# Designing a minibinder against a Selenomonas glutaredoxin domain-containing protein

The target is a glutaredoxin domain-containing protein from Selenomonas.

Target sequence: MKKLTMIVMQGCPYCAAAKRAVKELKAEQAVYAPLVVEELEDGSAAAQAYGKDYYYVPSIFIEGEKCFEAQPGQSDAVIKQAVARAFDRALRD

Starting minibinder: GGGNMSPEEAEREFRRKLRDYRRKARERLRLAKALGLLETEEEVERARERAKNAFTQQYLPPDPYYEEAEREAEEAVEEILAEVLSQ

Predicted structure:
């Protein structure tokens, strides 16, 4: 299984929703529990290495490939579905 | 987020966050330049948008400060990029 990298920032409601989704999904499905989600702060040196590949946070990457980027107006449910798809992808490879 | 703020409290909080944002945006864009991430016009444009979003994502609609946050972030990033790219 592959590590997920999630770029986040303080004060962003979408990032809060994604963090909740990670916790909820791991609690709901045992297969997700061992997945590693590394959080990088937007603007940090580590996050800037991803900088050509996103505009909005949260953005989720697996092995340098973006699999989700939040968009203005997305609901908590849409964000949770996107996190679940990223989890499924991390497990398949 | 807290409960109900008075309009005066909300304005003070917005201005405090904007000052903090301007400092962080300057650090962010100086770091991007030091890392060689502001060399093409496309790289600069992506960095501009990401830096703006770092503020506006705290005020996304229906927040009453959304339009002001967007204007202030754009002005700040334009000013900072002019400074950073001139060095």
């Amino acid at each position: 299984m592959k590590k997920l990298t999630m770029i986040v920032m303080q004060g962003c409601p979408y990032c809060a929703a994604a963090k909740r989704a990670v916790k909820e999904l791991k609690a709901e499905q045992a297969v997700y529990a061992p997945l590693v989600v590394e959080e990088l702060e937007d603007g940090s040196a580590a996050a800037q290495a991803y900088g050509k590949d996103y505009y909005y946070v949260p953005s989720i990457f697996i092995e340098g490939e973006k699999c989700f980027e939040a968009q203005p107006g997305q609901s908590d449910a849409v964000i949770k579905q996107a996190v679940a798809r990223a989890f499924d992808r991390a497990l398949r490879d | 987020g807290g409960g109900n703020m008075s309009p005066e409290e909300a304005e003070r909080e917005f201005r405090r966050k904007l000052r903090d944002y301007r400092r962080k945006a300057r650090e962010r864009l100086r770091l991007a330049k030091a890392l060689g991430l502001l060399e093409t016009e496309e790289e600069v444009e992506r960095a501009r948008e990401r830096a703006k979003n770092a503020f506006t994502q705290q005020y996304l609609p229906p927040d009453p400060y959304y339009e002001e946050a967007e204007r202030e972030a754009e002005e700040a990033v334009e000013e900072i990029l002019a400074e950073v790219l001139s060095q």

Nothing here rests on binding measurements: every structure and every outcome is a prediction.

## Step 1: L31Y

What happens when Leu31, in the binder's first helix, becomes tyrosine? Predicted binding is greatly reduced. The leucine rests against the target's Ala45, whereas the variant has no reliable bound arrangement. A large ring with a polar tip may not fit this spot. The starting design remains the template, the best design so far and the one that receives the next mutation.

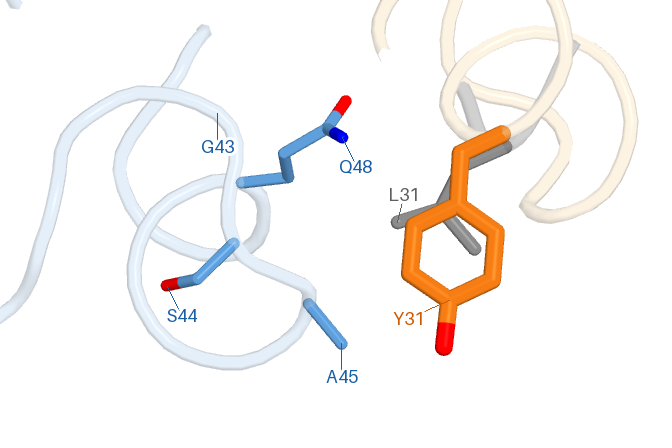
L31Y near the target's Gly43, Ser44, Ala45 and Gln48, with the old side chain gray, the new one orange and target residues blue. Here and below, any dashes link polar atoms that lie close in one sampled model; the discussion ignores those that don't recur across predictions.

## Step 2: R46L/A54L

How does the binder fare with two new leucines in its second helix? It ranks far lower. Binder Arg46 lies against the target's Lys52 and Tyr55 and hydrogen-bonds to both, which a leucine side chain cannot do. Binder Ala54 only grazes the target's Met9 and Asp42. The variant cannot be placed with confidence, and either mutation could be responsible. Both are dropped.

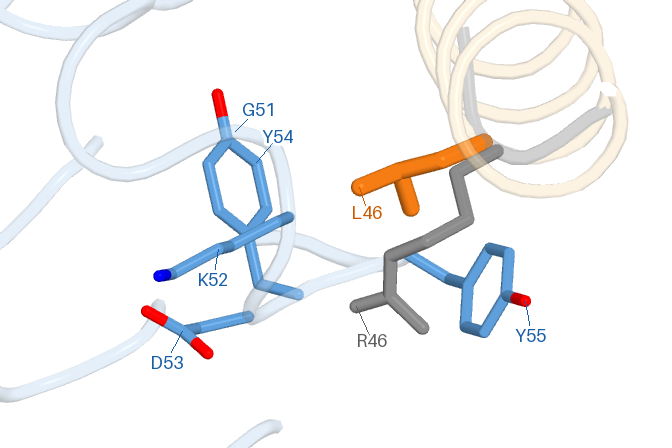
R46L laid onto the template's pose, beside target residues Gly51 to Tyr55.

## Step 3: N53R

What does arginine do in place of Asn53, in the binder's second helix? It is predicted to impair binding. The asparagine hydrogen-bonds to the backbone of the target's Tyr55 and leans on Tyr56. A short amide may suit that close approach better, although the variant's pose is too uncertain to show this. Asn53 stays.

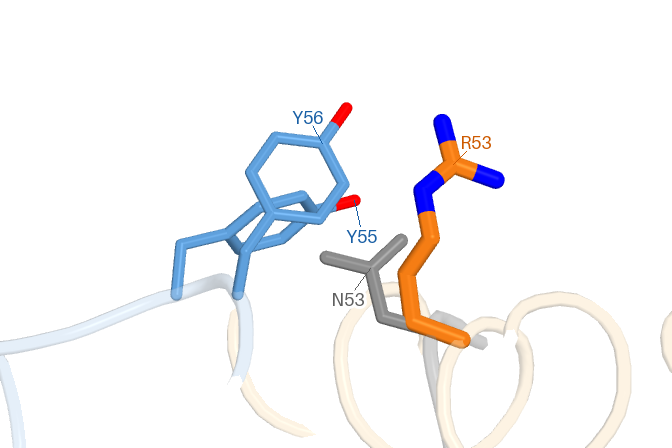
N53R beside the target's Tyr55 and Tyr56.

## Step 4: R28L/N53R

What if the same mutation comes with leucine at position 28, in the first helix? Predicted binding is sharply reduced, again without a dependable pose. Binder Arg28 forms a salt bridge with the target's Asp42, lies against Gly43 and makes a backbone hydrogen bond with Gln48. Since N53R alone costs less, losing this charge pair probably adds to the damage. Neither mutation is kept.

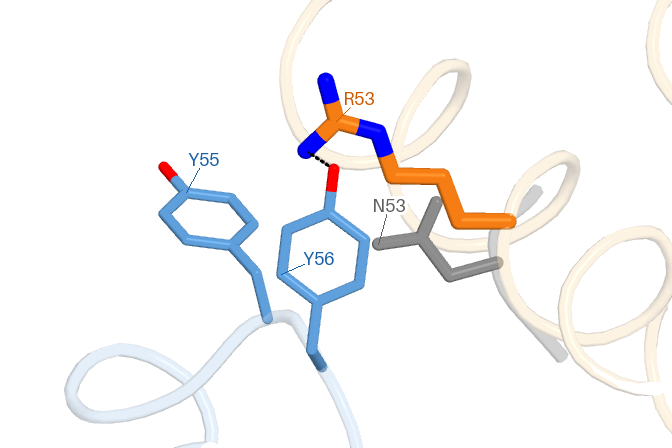
N53R, from the R28L/N53R variant, with the target's Tyr55 and Tyr56.

## Step 5: R50W

How does tryptophan compare with Arg50 in the binder's second helix? The variant ranks much lower and is discarded. The arginine hydrogen-bonds to the backbone of the target's Gly51 and touches Gly51, Tyr54 and Tyr55. No convincing complex emerges with tryptophan, whose rigid, uncharged ring may be unable to follow the same path.

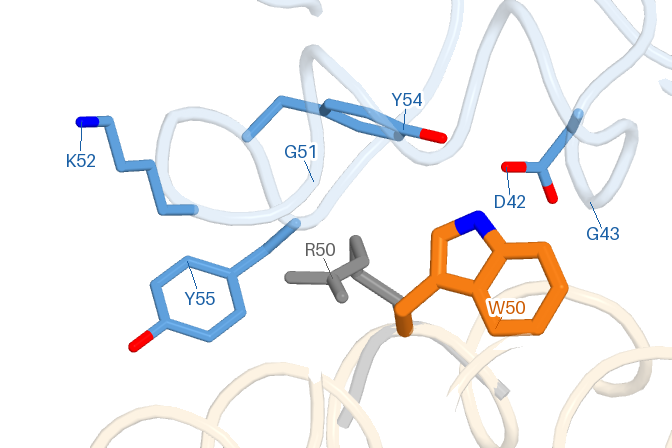
R50W superposed on the template's pose, near the target's Asp42, Gly51, Tyr54 and Tyr55.

## Step 6: R50D/L60Y

What about aspartate at position 50, together with tyrosine in the loop after the second helix? The pair is predicted to impair binding severely. Aspartate reverses the charge of binder Arg50 and cannot donate its hydrogen bond, while tyrosine replaces a leucine that contacts the target's Tyr14. The pose is unreliable and the effects cannot be separated. The template stands.

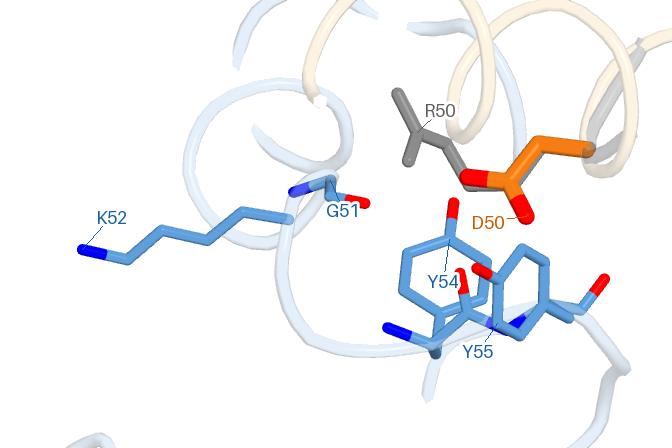
R50D overlaid on the template's pose, with the target's Gly51, Lys52, Tyr54 and Tyr55.

## Step 7: R46K

Does it matter which positive side chain occupies binder position 46? It does: with lysine, predicted binding is improved. Arginine's contacts with the target's Lys52 and Tyr55 give way to packing and a salt bridge with Asp53. Binder Arg50 also loses its hold on the target's Gly51. The new charge pair plausibly outweighs the lost hydrogen bonds, and this variant becomes the template.

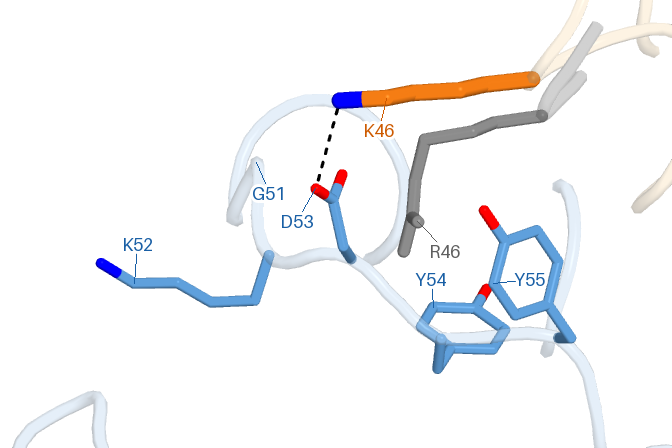
R46K beside the target's Lys52, Asp53 and Tyr55.

## Step 8: E49R/L60E

What follows from arginine at position 49 in the second helix and glutamate at loop position 60? The design ranks higher. Binder Arg49 lies against the target's Tyr55, as the glutamate did, and a positive group may suit an aromatic ring better. Binder Glu60 preserves leucine's contacts with the target's Tyr14 and Pro72 and adds a hydrogen bond to Tyr14. Either could supply the gain, and both are carried forward.

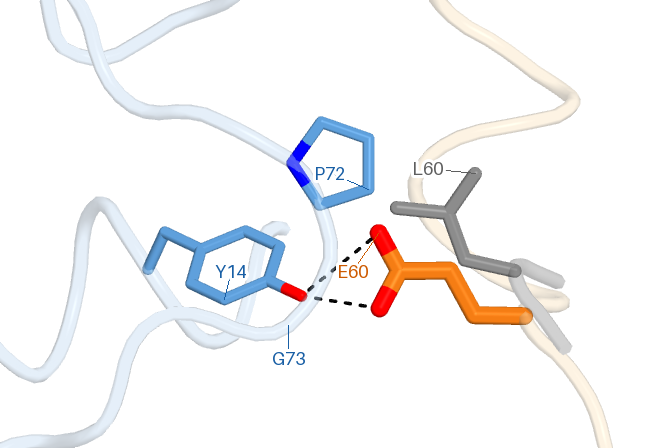
L60E near the target's Tyr14, Pro72 and Gly73.

## Step 9: P62E

What is the effect of exchanging the binder's loop residue Pro62 for glutamate? It is predicted to improve binding, though neither residue keeps steady contact with the target. Instead, binder Pro61 settles against the target's Pro72 and Gly73, while binder Glu60 gives up its contacts with Tyr14 and Pro72, hydrogen bond included. Proline restricts the backbone, so removing one may let the loop sit more favorably. P62E joins the template.

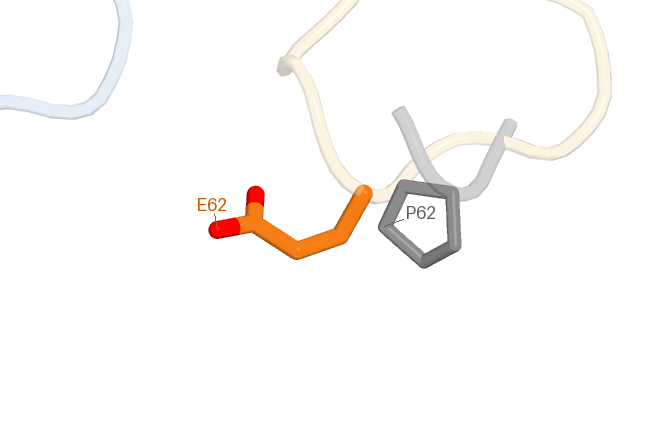
P62E, with no target residue close enough to be drawn.

## Step 10: R50W

How does tryptophan at position 50 fare in the current template? Once again, predicted binding is greatly reduced. Binder Arg50 now forms a salt bridge with the target's Asp42, hydrogen-bonds to the Tyr55 backbone and contacts Tyr54, Tyr55 and Val57. Tryptophan still touches both tyrosines and hydrogen-bonds to Asp42, but the charge pair and backbone bond are gone. New contacts elsewhere apparently cannot compensate, so Arg50 stays.

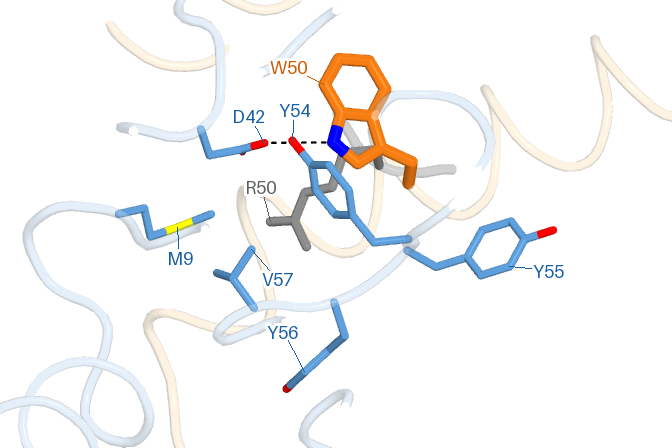
R50W among the target's Asp42, Tyr54, Tyr55 and Val57.

## Step 11: R28F

Can phenylalanine stand in for the binder's Arg28? The variant ranks far lower. The ring lies against the target's Gly43 and Gln48, and the backbone hydrogen bond with Gln48 survives. The salt bridge with Asp42 disappears, however, as does binder Leu31's contact with Gln48. Packing seems a poor substitute for charge here, and the mutation is set aside.

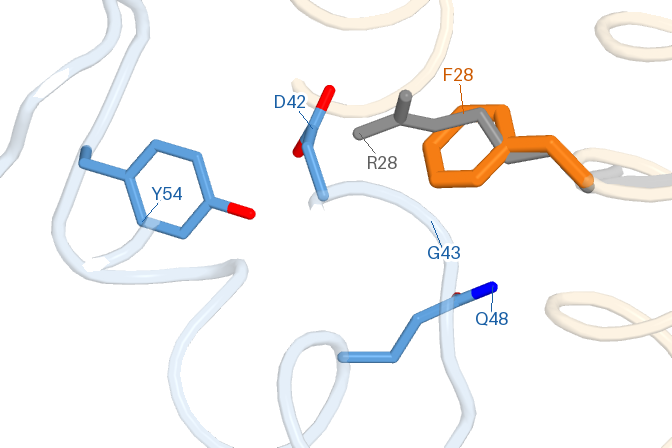
R28F with the target's Asp42, Gly43 and Gln48.

## Step 12: A54E

What happens when Ala54, in the binder's second helix, becomes glutamate? This is predicted to impair binding heavily. Alanine only brushes the target's Met9 and Asp42, but glutamate presses a negative charge against Asp42. Binder Arg28 also trades its salt bridge with Asp42 for a hydrogen bond to that residue's backbone. Repulsion and the broken charge pair are the likely causes. Ala54 is retained.

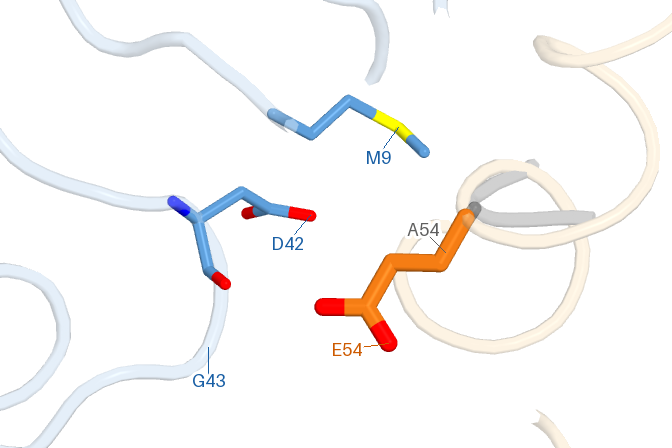
A54E next to the target's Met9, Asp42 and Gly43.

## Step 13: R28Q

How does glutamine, polar but neutral, serve at binder position 28? Predicted binding is strongly reduced. Glutamine preserves the contacts with the target's Gly43 and Gln48 and hydrogen-bonds to the Asp42 backbone, but cannot form a salt bridge. Leucine, phenylalanine and glutamine all lack a positive charge, which points to charge as what this position needs. The template keeps Arg28.

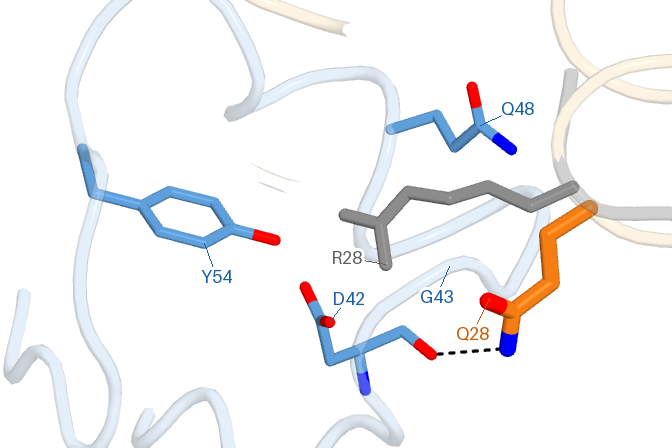
R28Q beside the target's Asp42, Gly43 and Gln48.

## Step 14: K46R/N53R

What comes of arginines at both 46 and 53 in the second helix? The design ranks lower. Binder Arg53 keeps asparagine's bond to the target's Tyr55 backbone, gains a salt bridge with Asp42 and touches Tyr55, Tyr56 and Val57. Binder Arg46, however, loses lysine's salt bridge with Asp53 and its contact with Tyr55, and only skims Gly51. Arginine was the less favorable choice at each position in earlier steps, so both may contribute. Neither is adopted.

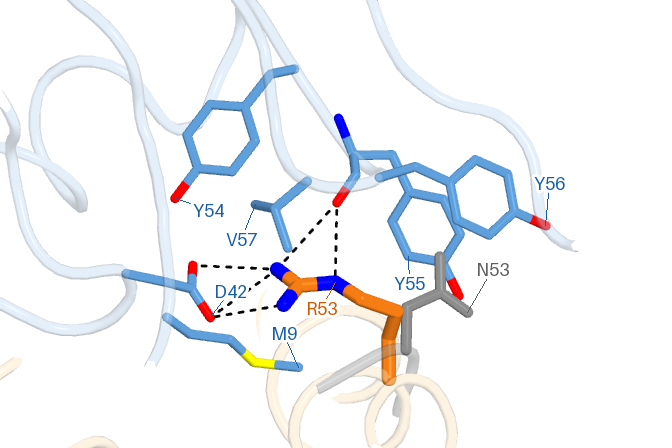
N53R near the target's Asp42, Tyr55, Tyr56 and Val57.

## Step 15: A54T/Y59I

How do threonine at helix position 54 and isoleucine at loop position 59 affect the binder? Predicted binding is much reduced. Binder Thr54 makes firmer contact with the target's Met9 than alanine does, while binder Ile59 loses tyrosine's faint contact with the target's Tyr14. These small differences do not explain so large a drop, and neither mutation can be singled out. The template stays as it is.

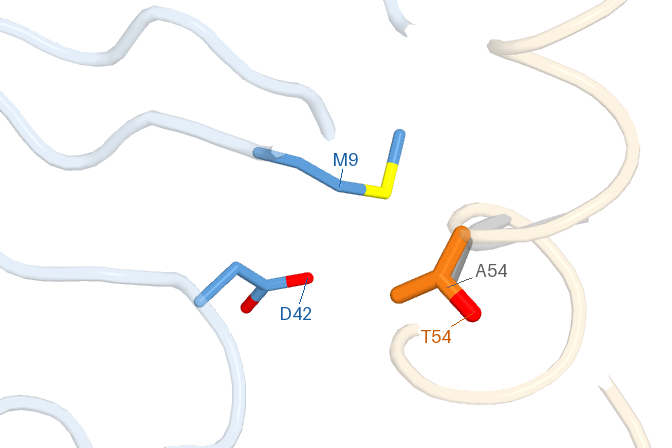
A54T with the target's Met9 and Asp42.

## Step 16: E60I

What does isoleucine do in place of the binder's loop residue Glu60? Predicted binding is essentially unchanged. In this template the glutamate rests against the target's Pro13, and isoleucine only grazes Pro13 and Tyr14. The hydrogen bond to Tyr14 has been absent since P62E, which may be why the charged group is dispensable. With nothing gained, Glu60 remains.

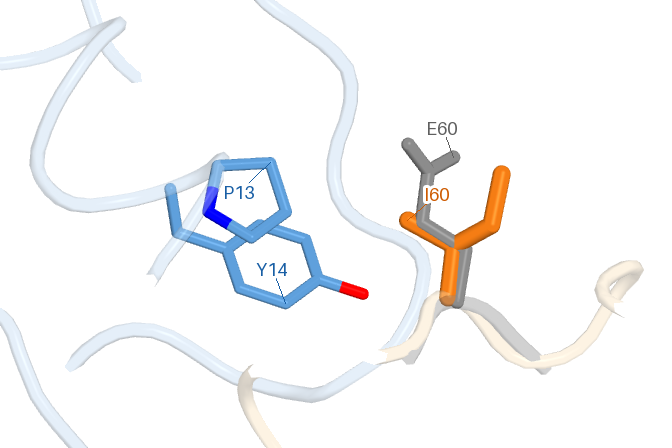
E60I near the target's Pro13 and Tyr14.

## Step 17: Q57I

And isoleucine in place of Gln57, in the binder's second helix? That variant ranks far lower. Glutamine sits against the target's Tyr56 and Val57 and hydrogen-bonds to the Val57 backbone. Isoleucine touches Cys12, Tyr14, Tyr56 and Pro72, but its side chain cannot make that bond. Broader nonpolar contact apparently does not make up for leaving a backbone group without its partner, and Gln57 is kept.

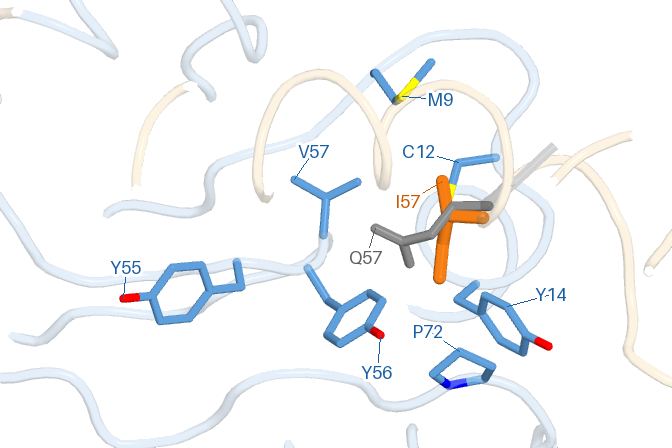
Q57I among the target's Cys12, Tyr14, Tyr56, Val57 and Pro72.

## Step 18: L31D

How does aspartate fare at position 31 in the binder's first helix? It is predicted to impair binding. Leucine covers the target's Ala45 and Gln48, whereas the shorter, charged aspartate hardly reaches Gln48 and leaves Ala45 behind. Together with the tyrosine result, this suggests that the site prefers a medium-sized aliphatic side chain. Leu31 stays.

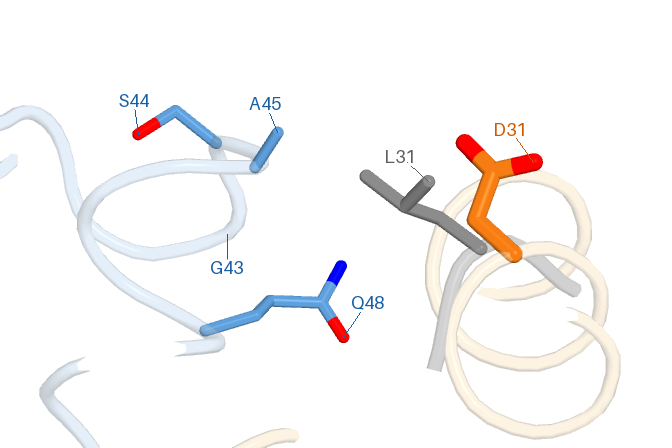
L31D beside the target's Ala45 and Gln48.

## The final design

The best design is the template from step 9, carrying R46K/E49R/L60E/P62E. It ranks far higher than the start, and its interface is predicted with confidence.

Final sequence: GGGNMSPEEAEREFRRKLRDYRRKARERLRLAKALGLLETEEEVEKARRRAKNAFTQQYEPEDPYYEEAEREAEEAVEEILAEVLSQ

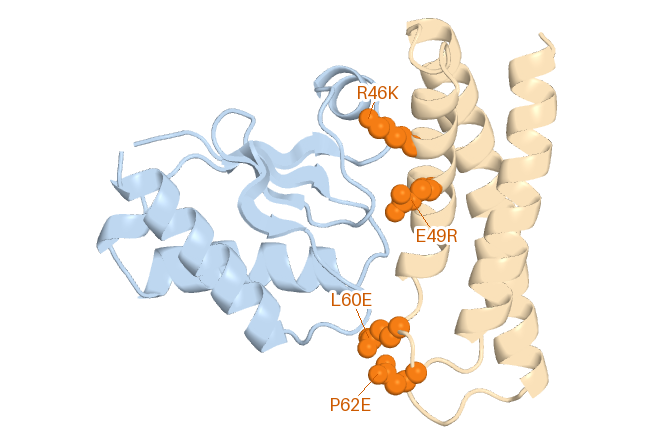
The whole final complex, with the target pale blue, the binder pale orange and the side chains that differ from the start as orange spheres.

## What this target wants from a binder

The predictions favor well-placed positive charges facing the target's aspartates: binder Arg28 and Arg50 at Asp42, and binder Lys46 at Asp53. Neutral replacements at 28 and 50 are predicted to be very costly, even when they keep packing or hydrogen bonds. Charge alone is not enough, since lysine outranks arginine at 46.

Along the target's Tyr55, Tyr56 and Val57, the models favor side chains that hydrogen-bond to the backbone, namely binder Arg50, Asn53 and Gln57. Binder Arg49 lies against Tyr55, though its own contribution is not isolated. Nonpolar contact comes from binder Leu31 on the target's Ala45 and Gln48, Leu37 on Gln48, and Pro61 on Pro72 and Gly73. In the binder's loop, glutamate is favored over proline at 62, while 60 accepts glutamate or isoleucine.

Alanine is the safest choice at binder position 54, where every variant with a larger residue ranks far lower, although only glutamate is tried alone. The predictions argue against a negative charge beside the target's Asp42, tyrosine or aspartate at binder position 31, arginine at 53, and trading a salt bridge or backbone hydrogen bond for nonpolar contact.